# Antibody substitutions against a Desulfovibrio DUF5655 domain-containing protein

Target sequence: MNNSQQEFEAFLQAWEEDQLKLKPYCLKLYETLKQNQQIIFDYKARPNVSYSLRASFTQAKGKFSSRPLFVLLDIIDDEPESRWLSVCFYADMINDQDELGDFVPKGLLGEDALCFNLDEENANLLEYVVKRLNEAINNAK

Starting antibody Fv: VH: QVQLQESGPGLVAPSQSLSITCTVSGFSLTDYIVNWVRQPPGKGLEWLGMISYDGSIYYNSALKSRLSISKDNSKSQVFLKMNSLHTDDTARYYCARTRRLGMDYWGQGTTVTVSS VL: DIVLTQSPASLSASVGETVTITCRASGNVDLYVAWYQQKQGKSPQLLVYYAARLADGVPSRFSGSGSGTQYSLKINSLQPDDFGSYYCQHQDLPRTFGGGTKLEIK

In silico complex, binder last:
Amino acid sequence: MNNSQQEFEAFLQAWEEDQLKLKPYCLKLYETLKQNQQIIFDYKARPNVSYSLRASFTQAKGKFSSRPLFVLLDIIDDEPESRWLSVCFYADMINDQDELGDFVPKGLLGEDALCFNLDEENANLLEYVVKRLNEAINNAK
Amino acid sequence: QVQLQESGPGLVAPSQSLSITCTVSGFSLTDYIVNWVRQPPGKGLEWLGMISYDGSIYYNSALKSRLSISKDNSKSQVFLKMNSLHTDDTARYYCARTRRLGMDYWGQGTTVTVSS
Amino acid sequence: DIVLTQSPASLSASVGETVTITCRASGNVDLYVAWYQQKQGKSPQLLVYYAARLADGVPSRFSGSGSGTQYSLKINSLQPDDFGSYYCQHQDLPRTFGGGTKLEIK
Repeated sequence: MNNSQQEFEAFLQAWEEDQLKLKPYCLKLYETLKQNQQIIFDYKARPNVSYSLRASFTQAKGKFSSRPLFVLLDIIDDEPESRWLSVCFYADMINDQDELGDFVPKGLLGEDALCFNLDEENANLLEYVVKRLNEAINNAK
Repeated sequence: QVQLQESGPGLVAPSQSLSITCTVSGFSLTDYIVNWVRQPPGKGLEWLGMISYDGSIYYNSALKSRLSISKDNSKSQVFLKMNSLHTDDTARYYCARTRRLGMDYWGQGTTVTVSS
Repeated sequence: DIVLTQSPASLSASVGETVTITCRASGNVDLYVAWYQQKQGKSPQLLVYYAARLADGVPSRFSGSGSGTQYSLKINSLQPDDFGSYYCQHQDLPRTFGGGTKLEIK
């Protein structure tokens, strides 16, 4: 576990329950990523703005191996009772069949992105995003 | 529902100080960030600073030495003070709430003219 | 501090046309870009935040795009009510605004 991962886990420990109750959603996404020991994390804290977690593989080999990340998780922090999540993927690494993501042209390091907003209680959307996360993990190897 | 309203002096002499009050309703200052933004006549928007829900204060780097932002949560008021006024400080001054990183509600603004 | 350079500074277009306004940042701003519309004599109104997310009540003919240092606002099928000034804004700290783009009816 590197310094960024330790700092992110400290942030999670310090995150108190809020009105939207999205901390469990963040934990689910993070635990999904942690299951793969080859995934490394880059964490950046921006108090009063956001907390960002980027995930990558240490030795990616496939079609997308030149990309410095395969998913970006932002925790938006400008309302103390209503933190919400944005989960961004490269659009060509996932299949957004139900069109639940926001398409962002050039939105991820100059390439097209699909970003999912978890900003209210919606267990079906969380499960959908977890499936997309597993697709991205599989493609990023 | 959500409203912000600025109240300021109108006309101020150079070298004096400007004080503007932003009175908010429909939300609590312990829950939201409030920004100060100005617009000189015929020109663009300039961010001056903000005060966060937790009381943290951030300023425009170029104006920092002349600015002071504070608030009174119980009165639902945010205050802007600017010292050592120049005629270039003539502008419409706005307060605006931040939600989801965007300034989603703005006051109508108050015009301050700095002239002798 | 991040400097945002908007282009064009002014633009003339007809109702029904599609226009694109660009915003270039002096350094990486990581999707933290908002767009505002300001009509003559009125306060600014939020259109887009987090690069591409539409604010409540904003028509889908507005769209944002970009990452890193390059951002755009696209307005499809211009309506009479769309004419005015547009500003991009860096949403991290310290916040900064672009210089603005005036959109006028042709």

The site on this DUF5655 domain-containing protein combined a strand surface, including Arg46, Asp74, Ile76 and Trp84, with loops bearing Asn48, the acidic run Asp77 to Glu81, and Pro105 to Gly110. Antibody residues are marked HC (heavy chain) or LC (light chain) and numbered sequentially along each chain; unmarked residues belong to the target.

All structures and binding effects described here were computed, not measured. Each design was built on and compared with the best one so far, called the template.

## The acidic loop and neighboring strands

The first design changed HC threonine 98 to asparagine and LC alanine 52 to serine, and was predicted to strengthen binding. In CDR-H3, HC Thr98 had only packed against Asp78, whereas the asparagine hydrogen-bonded to it, a natural pairing of amide and carboxylate. LC Ser52, in CDR-L2, lay against Val104 as the alanine had. The new bond plausibly helped, although neither substitution was tested alone. This design became the template.

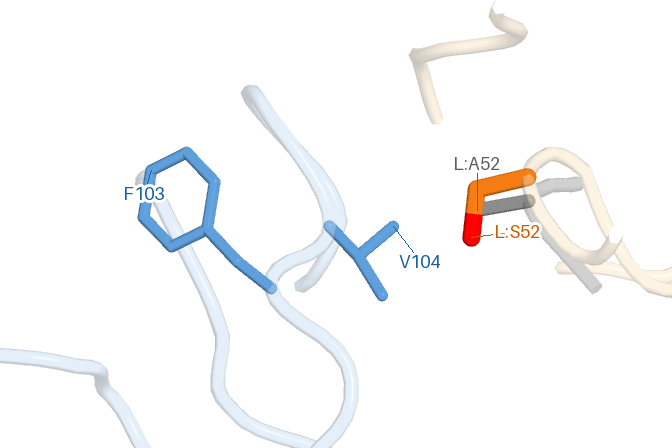
LC alanine 52 to serine near Phe103 and Val104, with the old side chain gray, the new one orange and target residues blue, as in all close-ups. Here and below, any dashes link polar atoms that lie close in one sampled model; some don't hold up in repeat predictions, and the text doesn't count them.

Changing HC tyrosine 53 to methionine and LC tyrosine 50 to arginine made predicted binding much weaker. The CDR-H2 methionine kept contact with Pro80 but lost the tyrosine's hydrogen bonds to Asp77. LC Arg50 formed a salt bridge with Asp74 and still bonded to Ser86, yet gave up the ring's packing on Ile76 and Trp84. Charge pairing apparently could not offset these losses.

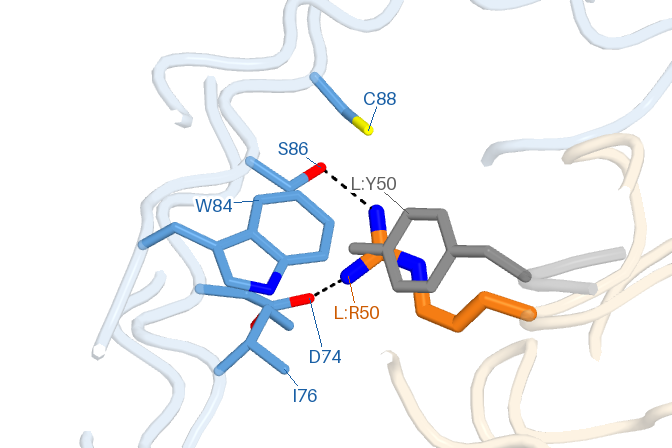
LC tyrosine 50 to arginine, with Asp74, Ile76, Trp84 and Ser86.

A design with LC tyrosine 32 to glutamine and LC aspartate 92 to glycine came out far behind in the prediction. LC Tyr32, in CDR-L1, had packed across the strands and hydrogen-bonded to Arg46, Ser50, Ser52 and Asp74; glutamine retained only the bond to Ser50. LC Asp92 had merely grazed the target in this template, making the missing tyrosine the likelier cause.

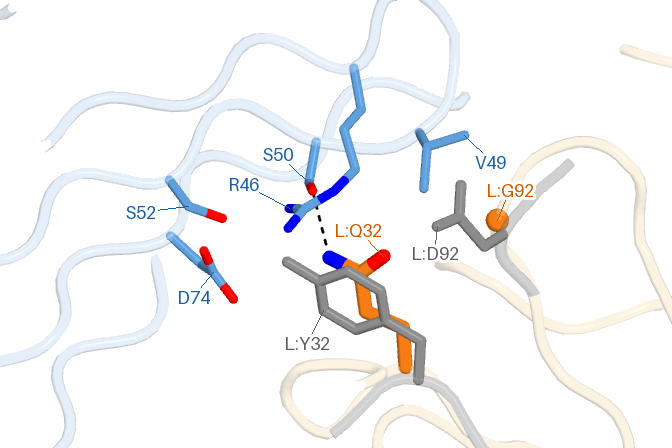
LC tyrosine 32 to glutamine and LC aspartate 92 to glycine, with Arg46, Val49, Ser50, Ser52 and Asp74.

Together, HC serine 56 to asparagine, HC leucine 101 to tyrosine and LC arginine 53 to lysine gave a large predicted loss. The complex could not be modelled reliably, leaving the new contacts unknown. In the template, HC Ser56 brushed Asn48, LC Arg53 lay against Trp84 and Asn117, and HC Leu101 packed on Val49, Ile76 and Asp78. A tyrosine may have fitted that partly hydrophobic patch poorly.

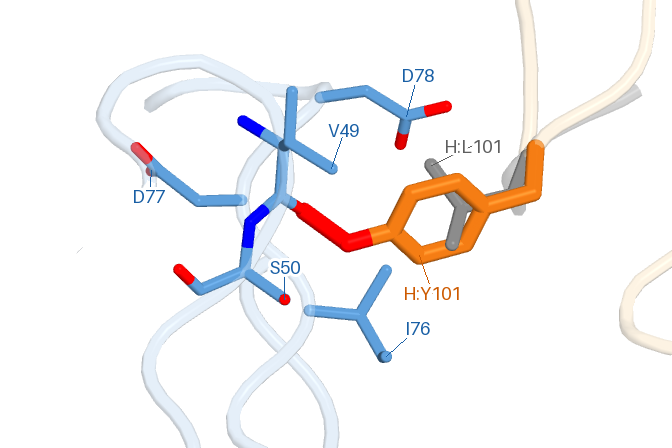
HC leucine 101 to tyrosine, with Val49, Ile76 and Asp78.

HC tyrosine 53 to leucine, paired with HC leucine 101 to arginine, was predicted to weaken binding greatly. Again, no dependable binding arrangement emerged. HC Leu53 had no hydroxyl to offer Asp77, and HC Arg101 would have brought a long, charged side chain toward the nonpolar Val49 and Ile76. Either could have contributed.

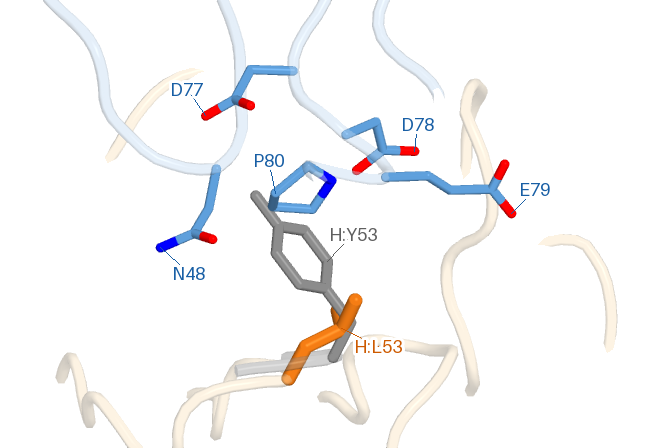
HC tyrosine 53 to leucine, with Asp77, Asp78 and Pro80.

With HC tyrosine 53 to tryptophan and LC arginine 53 to tyrosine, the modelled interaction got weaker. The tryptophan packed on Pro80 but made no bond to Asp77, suggesting that an aromatic ring alone was insufficient. LC Tyr53 preserved the packing on Trp84 and Asn117 and also reached Asp102, although it removed a positive charge from an acidic neighborhood.

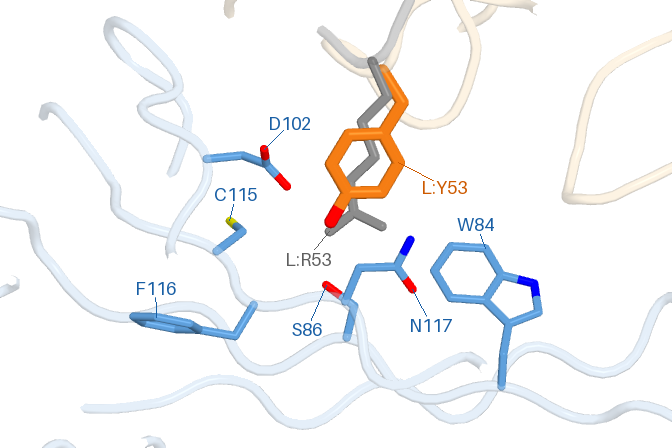
LC arginine 53 to tyrosine, with Trp84, Asp102 and Asn117.

## The Val104 region and positions outside the interface

A large predicted loss followed LC leucine 31 to valine and LC serine 52 to aspartate. The shorter valine scarcely reached Gly107, on which the leucine had rested. LC Asp52 still touched Val104, but placing a carboxylate against a hydrophobic side chain was probably unfavorable. Nearby, LC Tyr50 lost its bond to Ser86, and LC Arg53 its packing on Trp84.

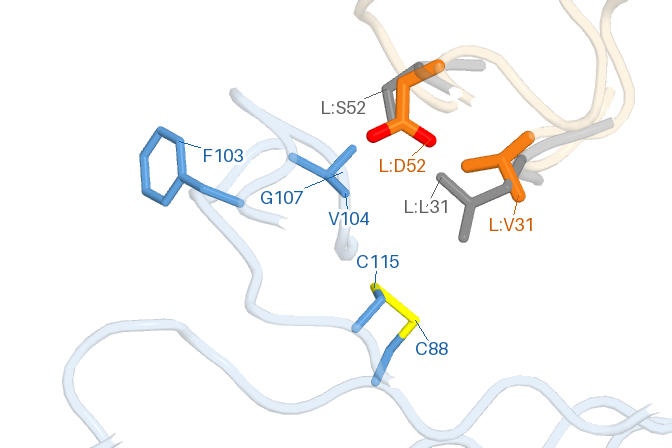
LC serine 52 to aspartate and LC leucine 31 to valine, with Val104 and Gly107.

The design carrying HC isoleucine 57 to threonine and HC aspartate 104 to alanine came out ahead in the prediction and became the template. Neither position made steady contact with the target before or after. Elsewhere, HC Ile33 and HC Met50 gained packing on Asn48, and HC Asn98 on Asp78, while HC Tyr32 lost a bond to Glu79 and HC Tyr53 its packing on Asp78. The contacts offered no direct explanation; altered loop positioning or less negative charge near an acidic site were possibilities.

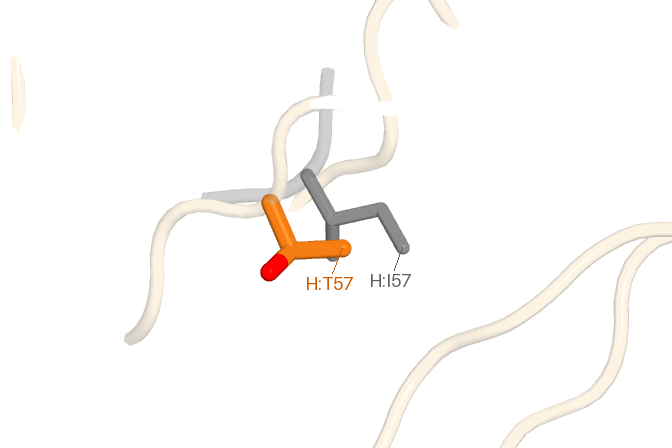
HC isoleucine 57 to threonine, with no target residue close enough to be drawn.

## The strand surface and its edges

Predicted binding was far weaker with HC leucine 101 to tryptophan and LC tyrosine 32 to histidine. The model could not place this antibody with confidence. Tryptophan may have been too bulky beside Val49 and Ile76, while histidine probably lacked the reach for the tyrosine's hydrogen-bond network.

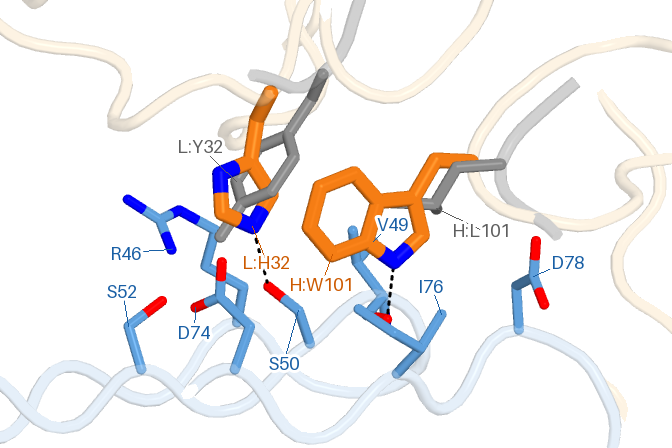
LC tyrosine 32 to histidine and HC leucine 101 to tryptophan, with Arg46, Val49, Ser50, Asp74 and Ile76.

Substituting LC aspartate 30 to tyrosine and LC tyrosine 50 to glutamine also weakened the modelled interaction sharply. LC Asp30 had formed salt bridges with Arg46 and Arg54, which the neutral tyrosine only skimmed. LC Gln50 made marginal contact with Asp74 and Ile76, without the former hydrogen bonds or ring packing. A new salt bridge from LC Asp92 to Arg46 evidently did not compensate.

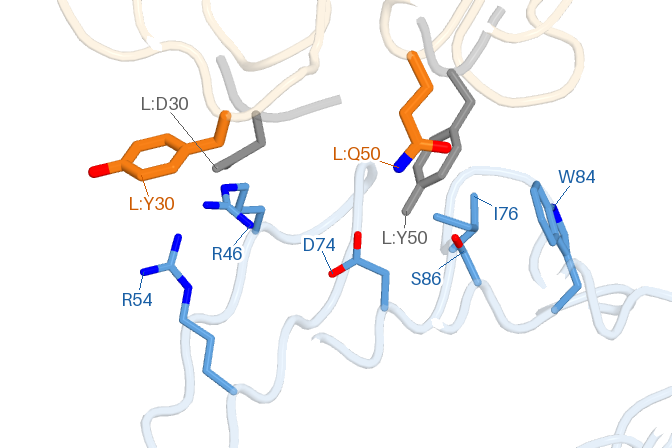
LC tyrosine 50 to glutamine and LC aspartate 30 to tyrosine, with Arg46, Arg54, Asp74, Ile76 and Trp84.

## Glu81, Asn48 and the surrounding contacts

HC aspartate 31 to lysine, LC leucine 93 to threonine and LC proline 94 to tyrosine jointly produced a predicted loss. In CDR-H1, the lysine replaced a like-charge approach to Glu81 with a salt bridge. In CDR-L3, however, LC Thr93 largely gave up the leucine's packing on Val49, and LC Tyr94, like the proline, had no stable target contact. Lost packing or a reshaped loop may have outweighed the new charge pair.

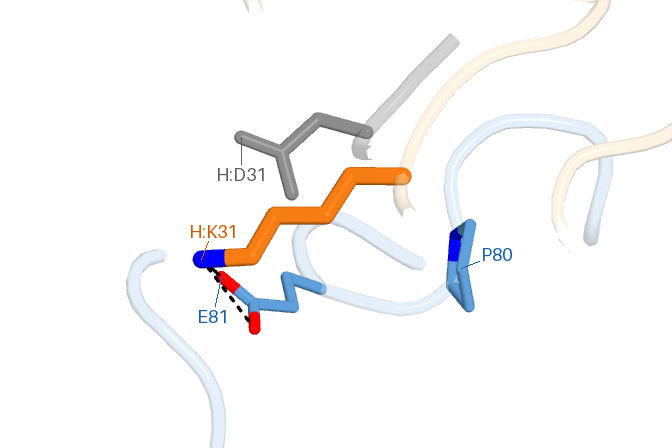
HC aspartate 31 to lysine, with Pro80 and Glu81.

A design combining HC asparagine 98 to arginine, HC leucine 101 to isoleucine and LC leucine 93 to valine fell far behind in the prediction. It yielded no trustworthy model of the complex. Both leucines had packed on Val49, and their beta-branched replacements may have matched it poorly. Arginine may also have been too long for the place where HC Asn98 bonded to Asp78.

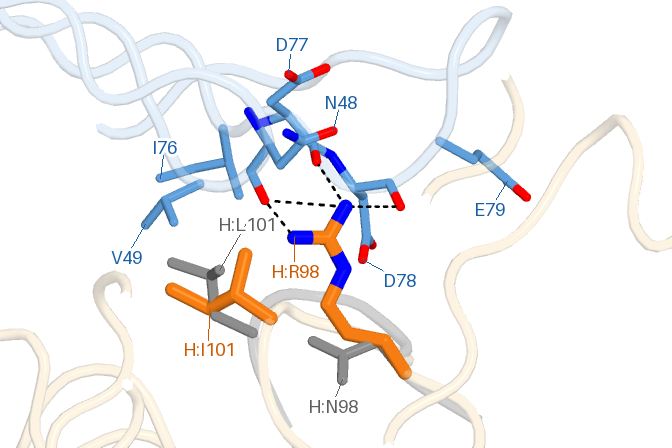
HC leucine 101 to isoleucine and HC asparagine 98 to arginine, with Val49, Ile76 and Asp78.

HC aspartate 31 to serine, HC arginine 99 to histidine and LC alanine 51 to threonine gave a predicted gain, and all were carried forward in the template. HC Ser31 hydrogen-bonded to Glu81, presumably relieving repulsion between carboxylates. HC His99 exchanged the arginine's salt bridge to Glu79 for a hydrogen bond and packing, while LC Thr51 came into light contact with Val104. Their individual contributions were not separated.

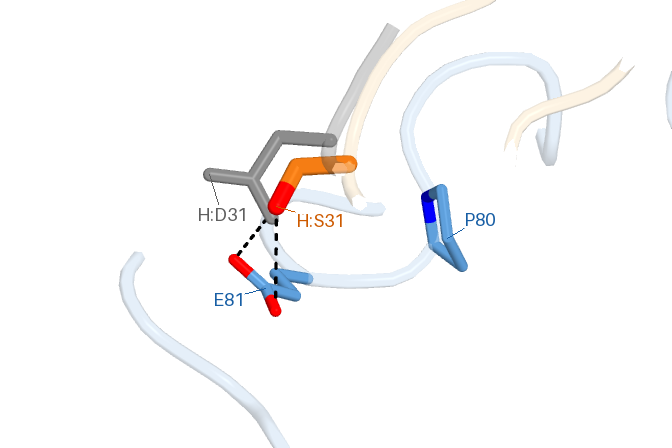
HC aspartate 31 to serine, with Pro80 and Glu81.

Returning HC serine 31 to aspartate, together with HC arginine 100 to isoleucine, was predicted to weaken binding severely. The aspartate again put negative charge near Glu81. HC Ile100 kept a backbone hydrogen bond to Glu79 but lost the one to Asp78, along with the arginine's packing on Trp84 and salt bridge to Asp119. Since earlier templates had tolerated HC Asp31, losing the arginine probably mattered considerably.

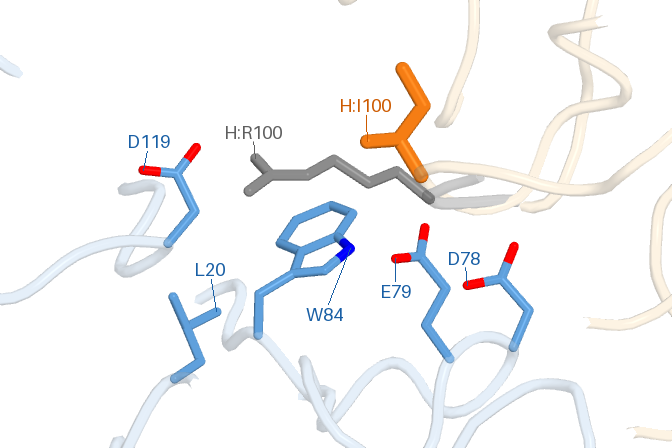
HC arginine 100 to isoleucine, with Asp78, Glu79, Trp84 and Asp119.

The modelled interaction became much weaker with HC methionine 50 to leucine and HC asparagine 98 to lysine. The leucine lost the methionine's contact with Asn48. The lysine formed a salt bridge with Asp78 and bonded to the Asn48 backbone, but HC Ile33, HC His99 and HC Arg100 each lost contact at Asp78 or Glu79. A long side chain here may have disturbed its neighbors despite its complementary charge.

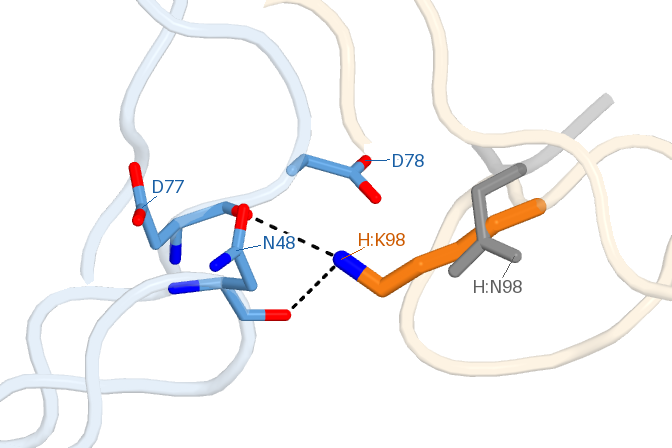
HC asparagine 98 to lysine, with Asn48, Asp77 and Asp78.

HC tyrosine 58 to glutamine, LC tyrosine 50 to asparagine and LC glutamine 91 to arginine led to a large predicted loss. How this antibody would sit on the target remained uncertain. In the template, HC Tyr58 bonded to Asn48, LC Tyr50 covered Asp74, Ile76, Trp84 and Ser86, and LC Gln91 just brushed Val49. The smaller amides were unlikely to reproduce the tyrosine contacts, and the arginine may have added crowding.

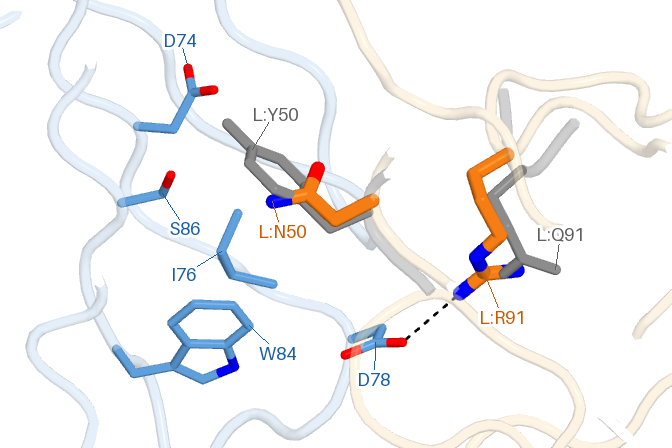
LC tyrosine 50 to asparagine and LC glutamine 91 to arginine, with Asp74, Ile76, Trp84 and Ser86.

With HC tyrosine 53 to phenylalanine and LC serine 52 to proline, predicted binding was far weaker. Phenylalanine packed on Asp78 and Pro80 but, lacking the hydroxyl, could not bond to Asp77; packing on Asn48 was also lost. LC Pro52 still touched Val104, although proline may have strained the CDR-L2 backbone.

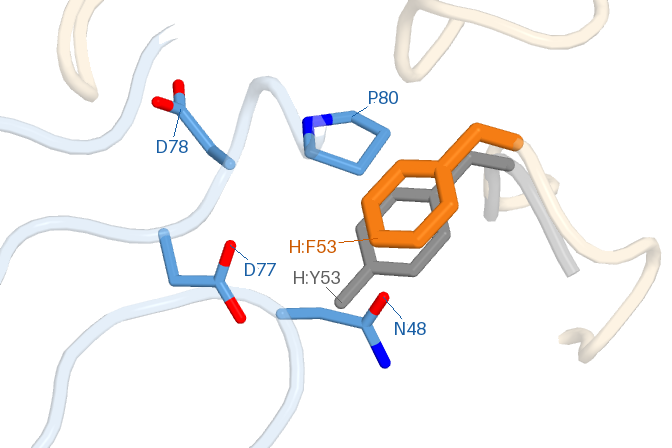
HC tyrosine 53 to phenylalanine, with Asn48, Asp77, Asp78 and Pro80.

## The interface as a whole

The best design was the template containing HC Ser31, HC Thr57, HC Asn98, HC His99, HC Ala104, LC Thr51 and LC Ser52. Its predicted binding was far stronger than that of the starting antibody, and its interface was modelled with confidence.

Final sequence: VH: QVQLQESGPGLVAPSQSLSITCTVSGFSLTSYIVNWVRQPPGKGLEWLGMISYDGSTYYNSALKSRLSISKDNSKSQVFLKMNSLHTDDTARYYCARNHRLGMAYWGQGTTVTVSS VL: DIVLTQSPASLSASVGETVTITCRASGNVDLYVAWYQQKQGKSPQLLVYYTSRLADGVPSRFSGSGSGTQYSLKINSLQPDDFGSYYCQHQDLPRTFGGGTKLEIK

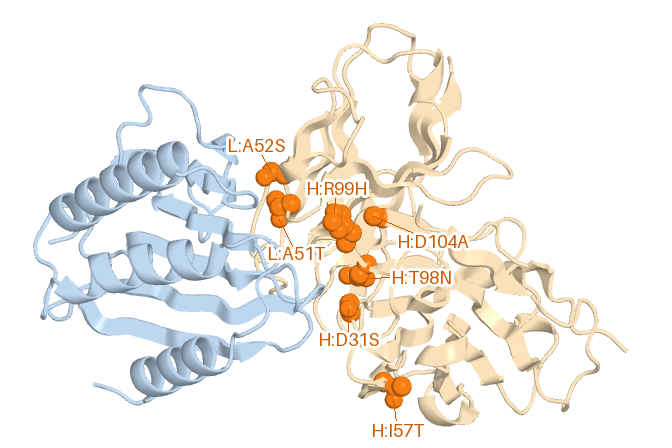
The final complex, with the target pale blue, the antibody pale orange and side chains that differ from the start shown as orange spheres.

Because substitutions were always combined, preferences at single positions remained inferences. On the strands, the predictions favored tyrosines at LC 32 and LC 50, which supplied both broad packing and hydrogen bonds around Asp74. They favored leucine at HC 101 against Val49 and Ile76, leucine at LC 93 against Val49, and a small, uncharged residue such as serine at LC 52 beside Val104. Charge appeared useful at LC Asp30, facing Arg46, and at HC Arg100, facing Asp119.

Along the acidic loop, the predictions favored neutral hydrogen-bond donors: HC Tyr53 for Asp77, HC Asn98 for Asp78, HC His99 for Glu79 and HC Ser31 for Glu81. They argued against replacing the contact tyrosines, altering the size or branching of HC Leu101, putting long basic residues at HC 98, placing aspartate or proline at LC 52, and accepting a new salt bridge at the expense of existing packing.